Variants of a minibinder against a Rhodopirellula baltica sigma factor

The target is the RNA polymerase sigma-70 ECF-like protein of Rhodopirellula baltica.

Target sequence: MNNVEKAKQPLNDDELNDPQSEVVGLIAKHQSRLRGFLRSLLAGNDDVDDLLQEVNMVLWKKAGDFEIGTDFWAWSSQVARYKVLERMRSYSRDRLVFDESFVLELADAATERSIGFDDERSALRGCLERLPTAQRTLLEMRYTQGMSVVRIADEMSRPAGSIRQTLYRIRGLLLQCIESKMGTQV

Starting binder sequence: MEKLELLIHDEMLHNRFIRALSKIAEKVKKSGKLSEKIKAAQLKYIEKEKAFHRREHKKRMEAISKM

Predicted structure:
Amino acid sequence: MNNVEKAKQPLNDDELNDPQSEVVGLIAKHQSRLRGFLRSLLAGNDDVDDLLQEVNMVLWKKAGDFEIGTDFWAWSSQVARYKVLERMRSYSRDRLVFDESFVLELADAATERSIGFDDERSALRGCLERLPTAQRTLLEMRYTQGMSVVRIADEMSRPAGSIRQTLYRIRGLLLQCIESKMGTQV
Amino acid sequence: MEKLELLIHDEMLHNRFIRALSKIAEKVKKSGKLSEKIKAAQLKYIEKEKAFHRREHKKRMEAISKM
Repeated sequence: MNNVEKAKQPLNDDELNDPQSEVVGLIAKHQSRLRGFLRSLLAGNDDVDDLLQEVNMVLWKKAGDFEIGTDFWAWSSQVARYKVLERMRSYSRDRLVFDESFVLELADAATERSIGFDDERSALRGCLERLPTAQRTLLEMRYTQGMSVVRIADEMSRPAGSIRQTLYRIRGLLLQCIESKMGTQV
Repeated sequence: MEKLELLIHDEMLHNRFIRALSKIAEKVKKSGKLSEKIKAAQLKYIEKEKAFHRREHKKRMEAISKM
């Protein structure tokens, strides 16, 4: 048996990047969003709280499977849907339909870390370059400088409702532009 | 612009799921192991999930329009 003299190794960047530590913070940050998502999938409020706790335990247990810096919402929301599917499979005779292979395909599609994000980011940047300067400036005020709609309205001498509608329209245009570049295969 | 990128990524969530579900549907259609009854049931479930994602996307865009 090796009796290693206690040599306190200082925590290095690898230990500070422990996926378990980072995922706990992300779970806490996403609780309200996960709860709302589960509520939209379920009829009863009592089931939502129980299922949220099950989702939280899965996310914590599988923290090593999550790559930090990727889309935590995509991963966590599909864990949530997977738990709902397990609940449905438990209560129904759908085991032939919801076989393990099919459920795993659903879960894998939801947990792919690189699905779409880098492509979406690249498409967004191209779509932003095509916007008129005034529209791009408005987005920069709102999302880069963090200005409230009211403050932007004051700066531009326009009604806040006008600014809100313009930002909504620009985001809709950006979504359409991104979908076009990525090929909508519905 | 990182905040906008994350917001757009979040709004595209449902479109990503629709695309992934469509890929799964193609695999189901081509399966040699599944009975036609099971294929039909799996495809029906996939369409139900795609419809859910379309509804959620529409609700979010409507909420944004009223802010």

All structures and binding outcomes described here are computational predictions, and none comes from an assay.

The first round tests R16I, which is predicted to leave the binder less able to bind the target. In the binder's first helix, Arg16 forms a salt bridge with target Glu120, which the short, uncharged isoleucine hardly reaches. The binder shifts, and its Arg19 also loses a bridge to Glu120, suggesting that this acidic site needs a positive partner. The starting design remains the reference, the best so far and the basis for the next variant.

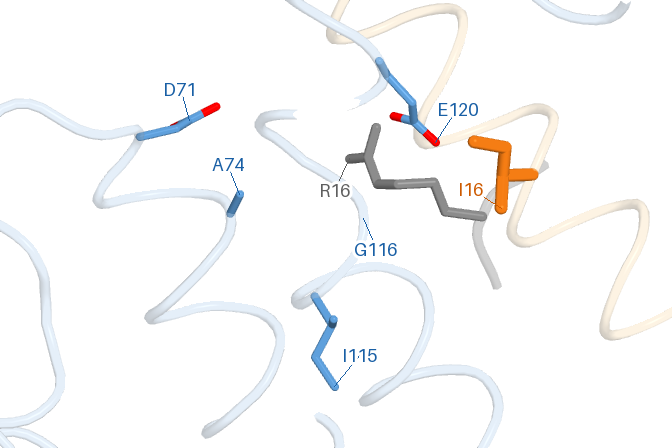
R16I near target Ile115, Gly116 and Glu120, with the old side chain gray, the new one orange and target residues blue. Here and below, any dashes link polar atoms that lie close in one sampled model; some don't hold up in repeat predictions, and the text doesn't count them.

Next come K27R and I38F, and predicted affinity worsens greatly. In the reference, binder Lys27 pairs with target Glu105, while Ile38, in the binder's second helix, rests against target Leu96 and Val97. The variant cannot be placed reliably on the target, so contacts cannot explain the loss. Neither mutation is kept.

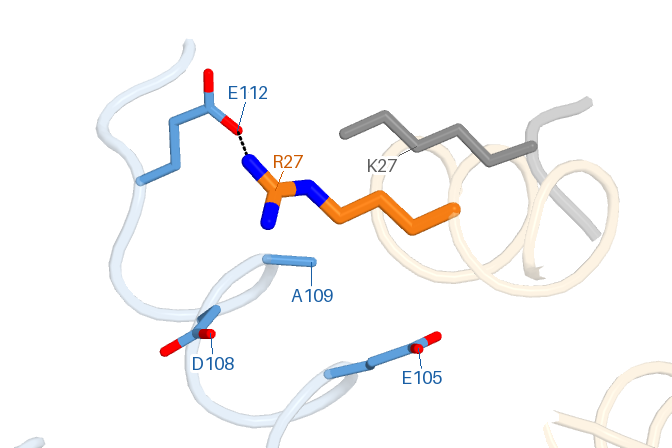
K27R with target Glu105, Asp108, Ala109 and Glu112.

The model indicates that E49M greatly strengthens the interface. Glu49, in the binder's second helix, forms a salt bridge with target Arg81; Met49 instead lies against target Leu41 and Leu106 in a shifted pose. Binder Tyr45 gains a hydrogen bond to the target's Leu41 backbone, and binder Val28 meets target Phe102. Seating a flexible, nonpolar side chain against these leucines apparently outweighs the lost charge pair. This variant becomes the reference.

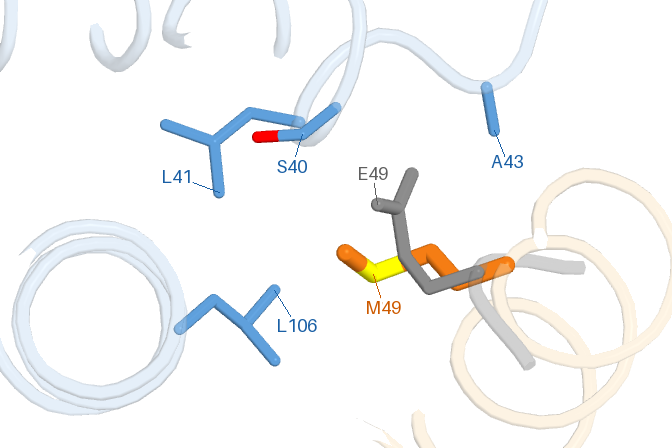
E49M, with the old binder laid onto the new pose, near target Ser40, Leu41, Ala43 and Leu106.

The verdict on L7F is that predicted binding is essentially unaffected. Leu7, in the binder's first helix, touches target Tyr143, and phenylalanine extends this contact to Thr144. Binder Ile8 and Glu11, however, lose touch with target Leu175, which may offset the gain. The reference keeps leucine.

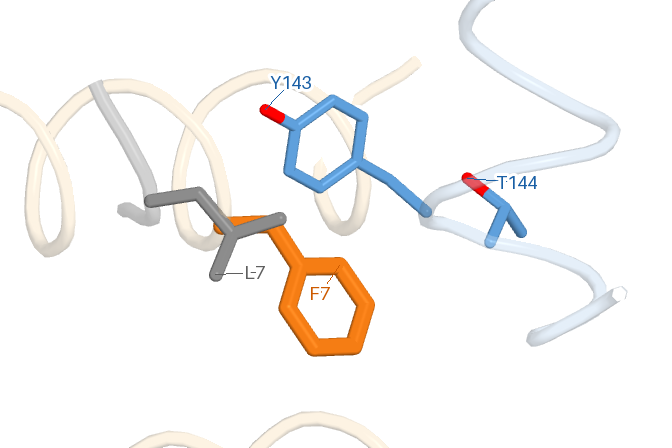
L7F beside target Tyr143 and Thr144.

Within the binder's first helix, E11F and L21N together sharply decrease computed affinity. Phenylalanine touches target Leu175 just as Glu11 does, and binder position 21 only grazes target Leu106 with either side chain. Elsewhere, binder Leu7 loses target Tyr143 and binder Val28 loses target Phe102. The contacts at the mutated sites do not explain so large a decline, and the pair is dropped.

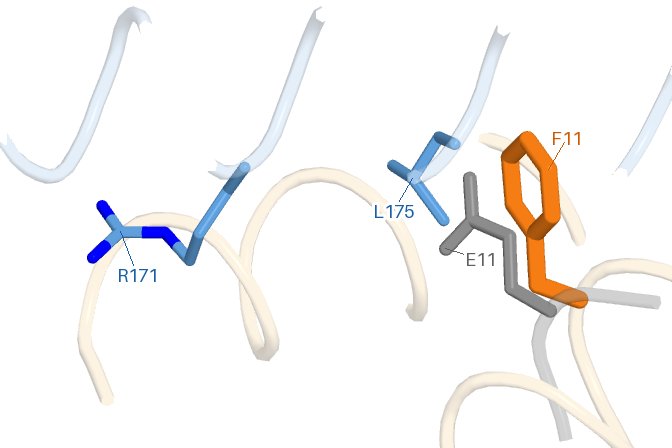
E11F beside target Arg171 and Leu175.

For the variant with F17R and F52L, the interface is expected to bind worse. Binder Phe17 covers target Ala109 and Ala110, whereas arginine brings its positive charge close to target Arg113. On the binder's second helix, Leu52 retains Phe52's contacts with target Ala43 and Gly44 but exchanges Arg39 for Asn45 as the pose shifts. Repulsion is a plausible cause, though the loss of either ring could contribute. The reference stands.

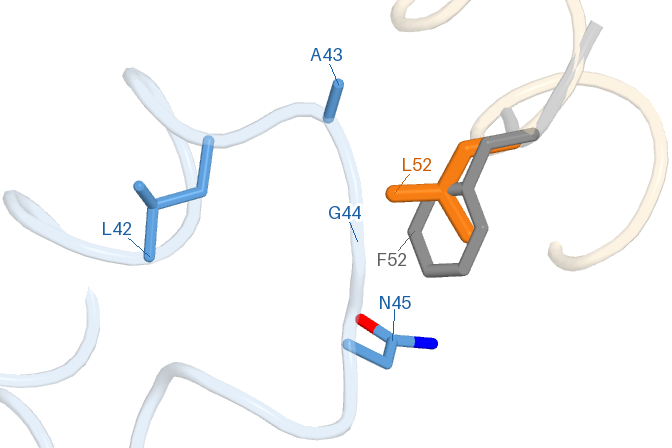
F52L, with the old binder laid onto the new pose, near target Leu42, Ala43, Gly44 and Asn45.

The combination of E11D and S65V is predicted to leave the binder about as able to bind as before. Binder Asp11 preserves the contact with target Leu175 and adds a salt bridge to Arg171. Position 65, near the binder's end, scarcely reaches target Arg142 as either serine or valine. The added bridge brings no evident net benefit, and neither mutation is carried forward.

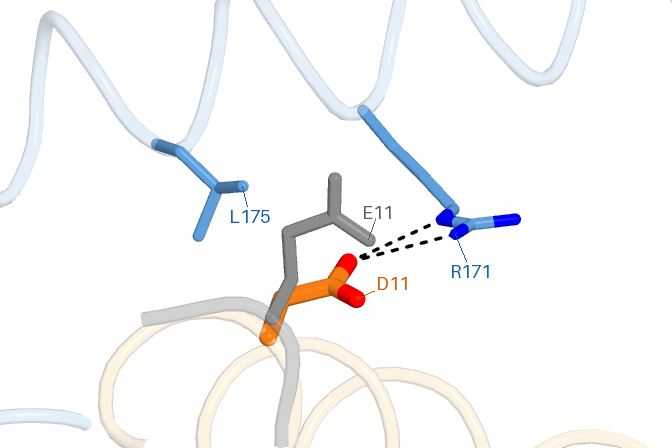
E11D beside target Arg171 and Leu175.

The following round introduces E56Q, and predicted affinity is maintained. Glu56, in the binder's second helix, pairs with target Arg39, while neutral glutamine finds no lasting partner. This bridge seems to contribute little, perhaps because water competes well for both charges. The reference retains Glu56.

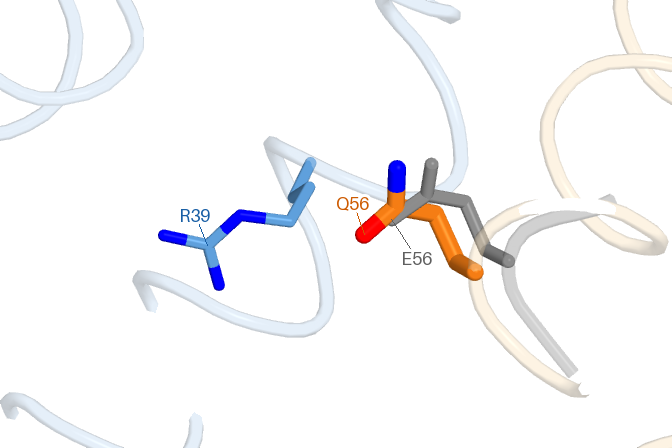
E56Q with target Arg39.

According to the model, E5I with F17V leaves the strength of the interface about the same. Early in the binder's first helix, Ile5 gives up Glu5's salt bridge to target Arg121 but still touches that residue and Leu124, and adds Arg125. Binder Val17 has only marginal contacts in place of Phe17's packing against target Ala109 and Ala110. A gain at one site may cancel a loss at the other, but the round cannot separate them. Neither is adopted.

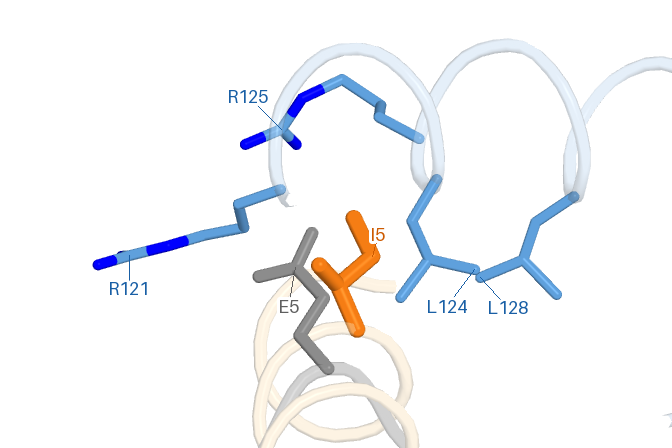
E5I among target Arg121, Leu124, Arg125 and Leu128.

The net result of E5V with H53E is improved predicted binding. Binder Val5 also forgoes the bridge to target Arg121, and nestles among Arg121, Leu124, Arg125 and Leu128, where leucines and arginine stems offer a nonpolar surface. In the binder's second helix, His53 hydrogen-bonds to the backbone of target Ser40, whereas Glu53 forms a salt bridge with target Arg113. Either the packing or the charge pair could account for the gain, and both mutations enter the reference.

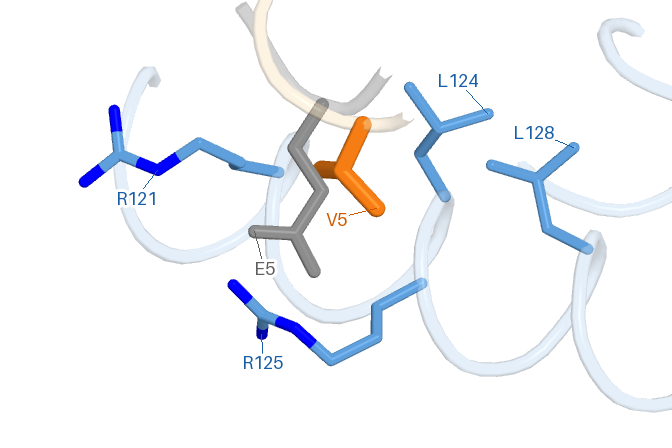
E5V among target Arg121, Leu124, Arg125 and Leu128.

Within the first helix, V5M and A20G together increase the binder's computed affinity. Met5 meets the same target residues as valine, though its longer, flexible chain may fit them more closely. Gly20 loses most of Ala20's contact with target Ala109. New hydrogen bonds join binder His9 to target Arg121 and binder Arg16 to the backbone of target Arg113, so the helix may sit more snugly. Neither mutation can be credited alone, and the pair becomes part of the reference.

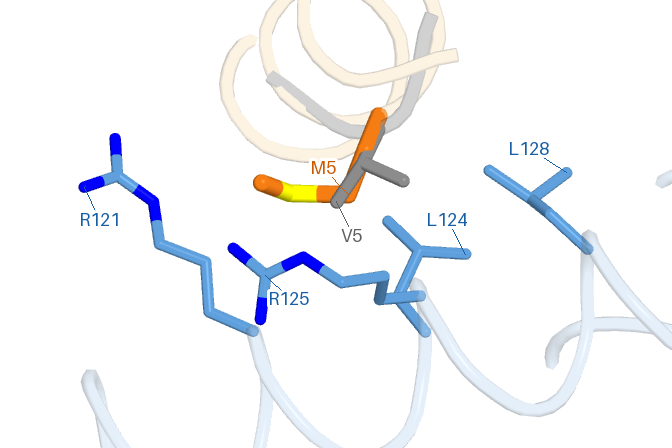
V5M among target Arg121, Leu124, Arg125 and Leu128.

For the variant with R16D and Y45W, the modelled interface binds worse. Binder Asp16 holds no stable contact, giving up arginine's links to target Glu120 and Arg113. On the binder's second helix, Trp45 stays against target Met88, Tyr91 and Phe98 and reaches Ala43 and Asn45, but loses tyrosine's contact with target Leu106 and its hydrogen bond to the Leu42 backbone. The charge reversal is a likely contributor, and tryptophan's own effect is unresolved. Both are set aside.

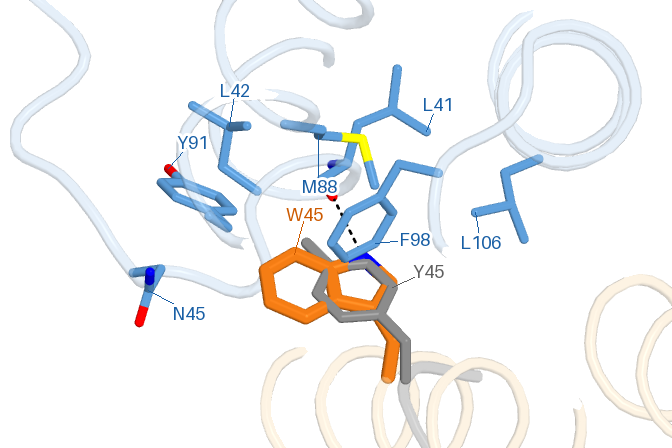
Y45W among target Leu41, Leu42, Met88, Tyr91, Phe98 and Leu106.

R16H alone is expected to leave the binder less able to bind the target. Histidine hydrogen-bonds to target Glu112 but replaces neither the bridge to Glu120 nor the bond to the Arg113 backbone. Isoleucine, aspartate and histidine all lack arginine's combination of reach and dependable positive charge, which is probably what this site requires. Arg16 stays in the reference.

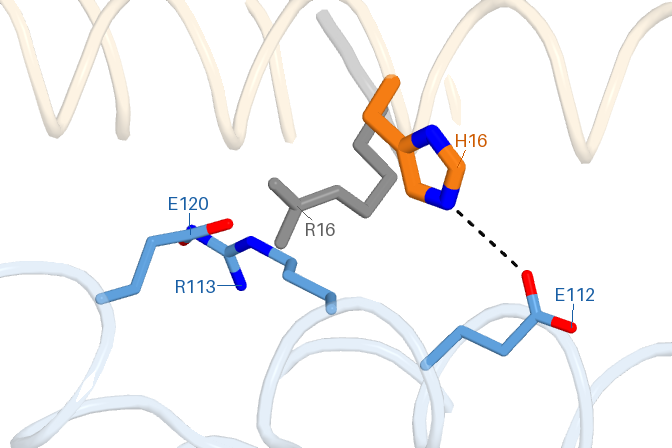
R16H with target Glu112, Arg113 and Glu120.

Next is E53G, and predicted affinity worsens. Glycine removes the binder's salt bridge from position 53 to target Arg113 and makes no lasting contact of its own. Binder Asp10 pairs with that arginine instead, apparently without making up the loss. This supports a role for Glu53, which is retained, although glycine may also loosen the second helix.

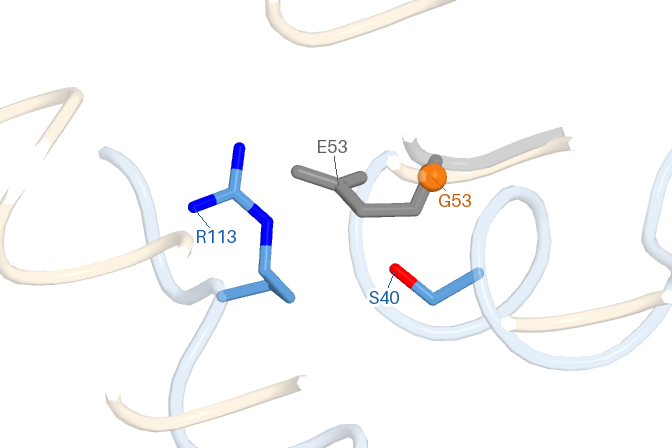
E53G with target Ser40 and Arg113.

The model indicates that L4A with R60L greatly weakens the interface. Binder Leu4 sits among target Leu128, Leu139, Glu140 and Tyr143, while alanine merely brushes Tyr143 and Thr144. In the binder's second helix, Leu60 removes a positive charge from near target Arg113 but gains no stable contact. Since easing that repulsion should do little harm, lost packing at position 4 is the likelier cause, though it is not tested alone. The reference is unchanged.

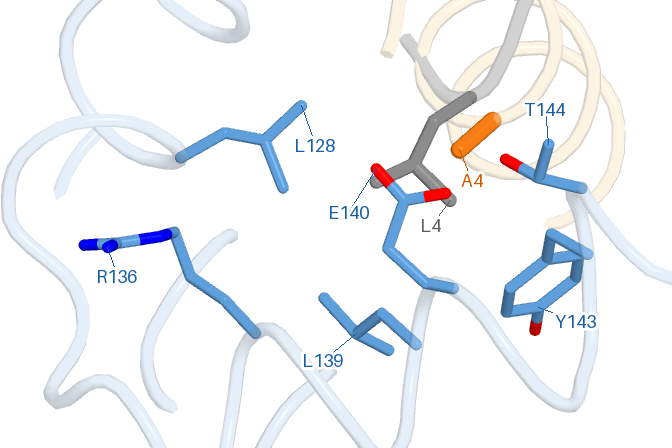
L4A among target Leu128, Leu139, Glu140, Tyr143 and Thr144.

The verdict on L7V with I8V is much poorer predicted binding. Binder Val7 still touches target Tyr143, but binder Val8 keeps only target Leu124, losing isoleucine's contacts with Leu128 and Tyr143. Binder Leu4 also parts from that tyrosine. The shorter side chains probably leave this nonpolar surface underfilled, and neither is kept.

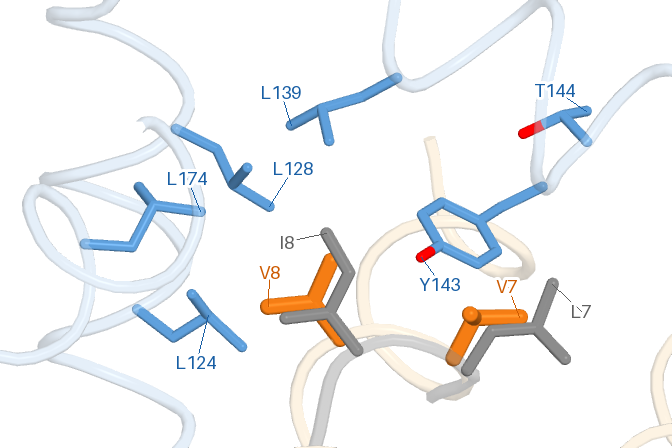
L7V and I8V near target Leu124, Leu128, Leu139 and Tyr143.

The best design overall carries Met5, Gly20, Met49 and Glu53. Its interface is modelled with confidence, and it is predicted to bind far better than the start.

Final binder sequence: MEKLMLLIHDEMLHNRFIRGLSKIAEKVKKSGKLSEKIKAAQLKYIEKMKAFERREHKKRMEAISKM

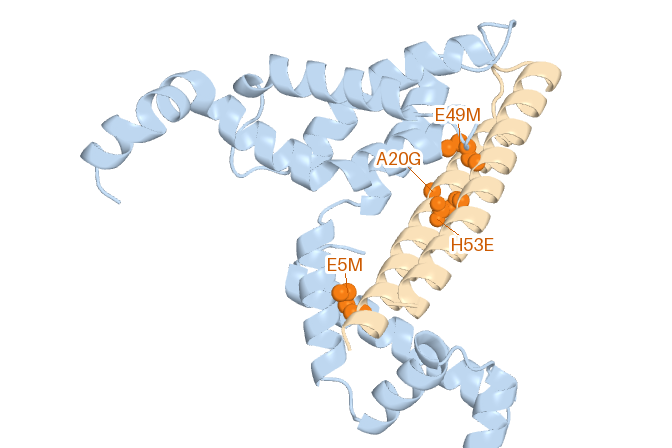
The whole final complex, with the target pale blue, the binder pale orange and side chains that differ from the start as orange spheres.

Against this target, the predictions favor a binder that covers two nonpolar regions. On its first helix, Leu4, Met5, Leu7 and Ile8 supply sizeable hydrophobic side chains to the surface around target Leu124, Leu128, Leu139 and Tyr143. On its second, Met49 lies against target Leu41 and Leu106, the only single mutation to give a large predicted gain, while nearby binder Tyr45 combines aromatic packing with hydrogen bonds to the target backbone.

Between these regions, the predictions favor a long, positive side chain at binder position 16 for target Glu120, and an acidic one at position 53 for target Arg113. Salt bridges from binder positions 11 and 56 appear to matter less, as does extra bulk at position 7. They argue against replacing Arg16, stripping the side chain from position 53 or leaving glutamate at 49. With less certainty, because the mutations come in pairs, they also disfavor shortening Leu4 or Ile8 and placing a positive charge at position 17, beside target Arg113.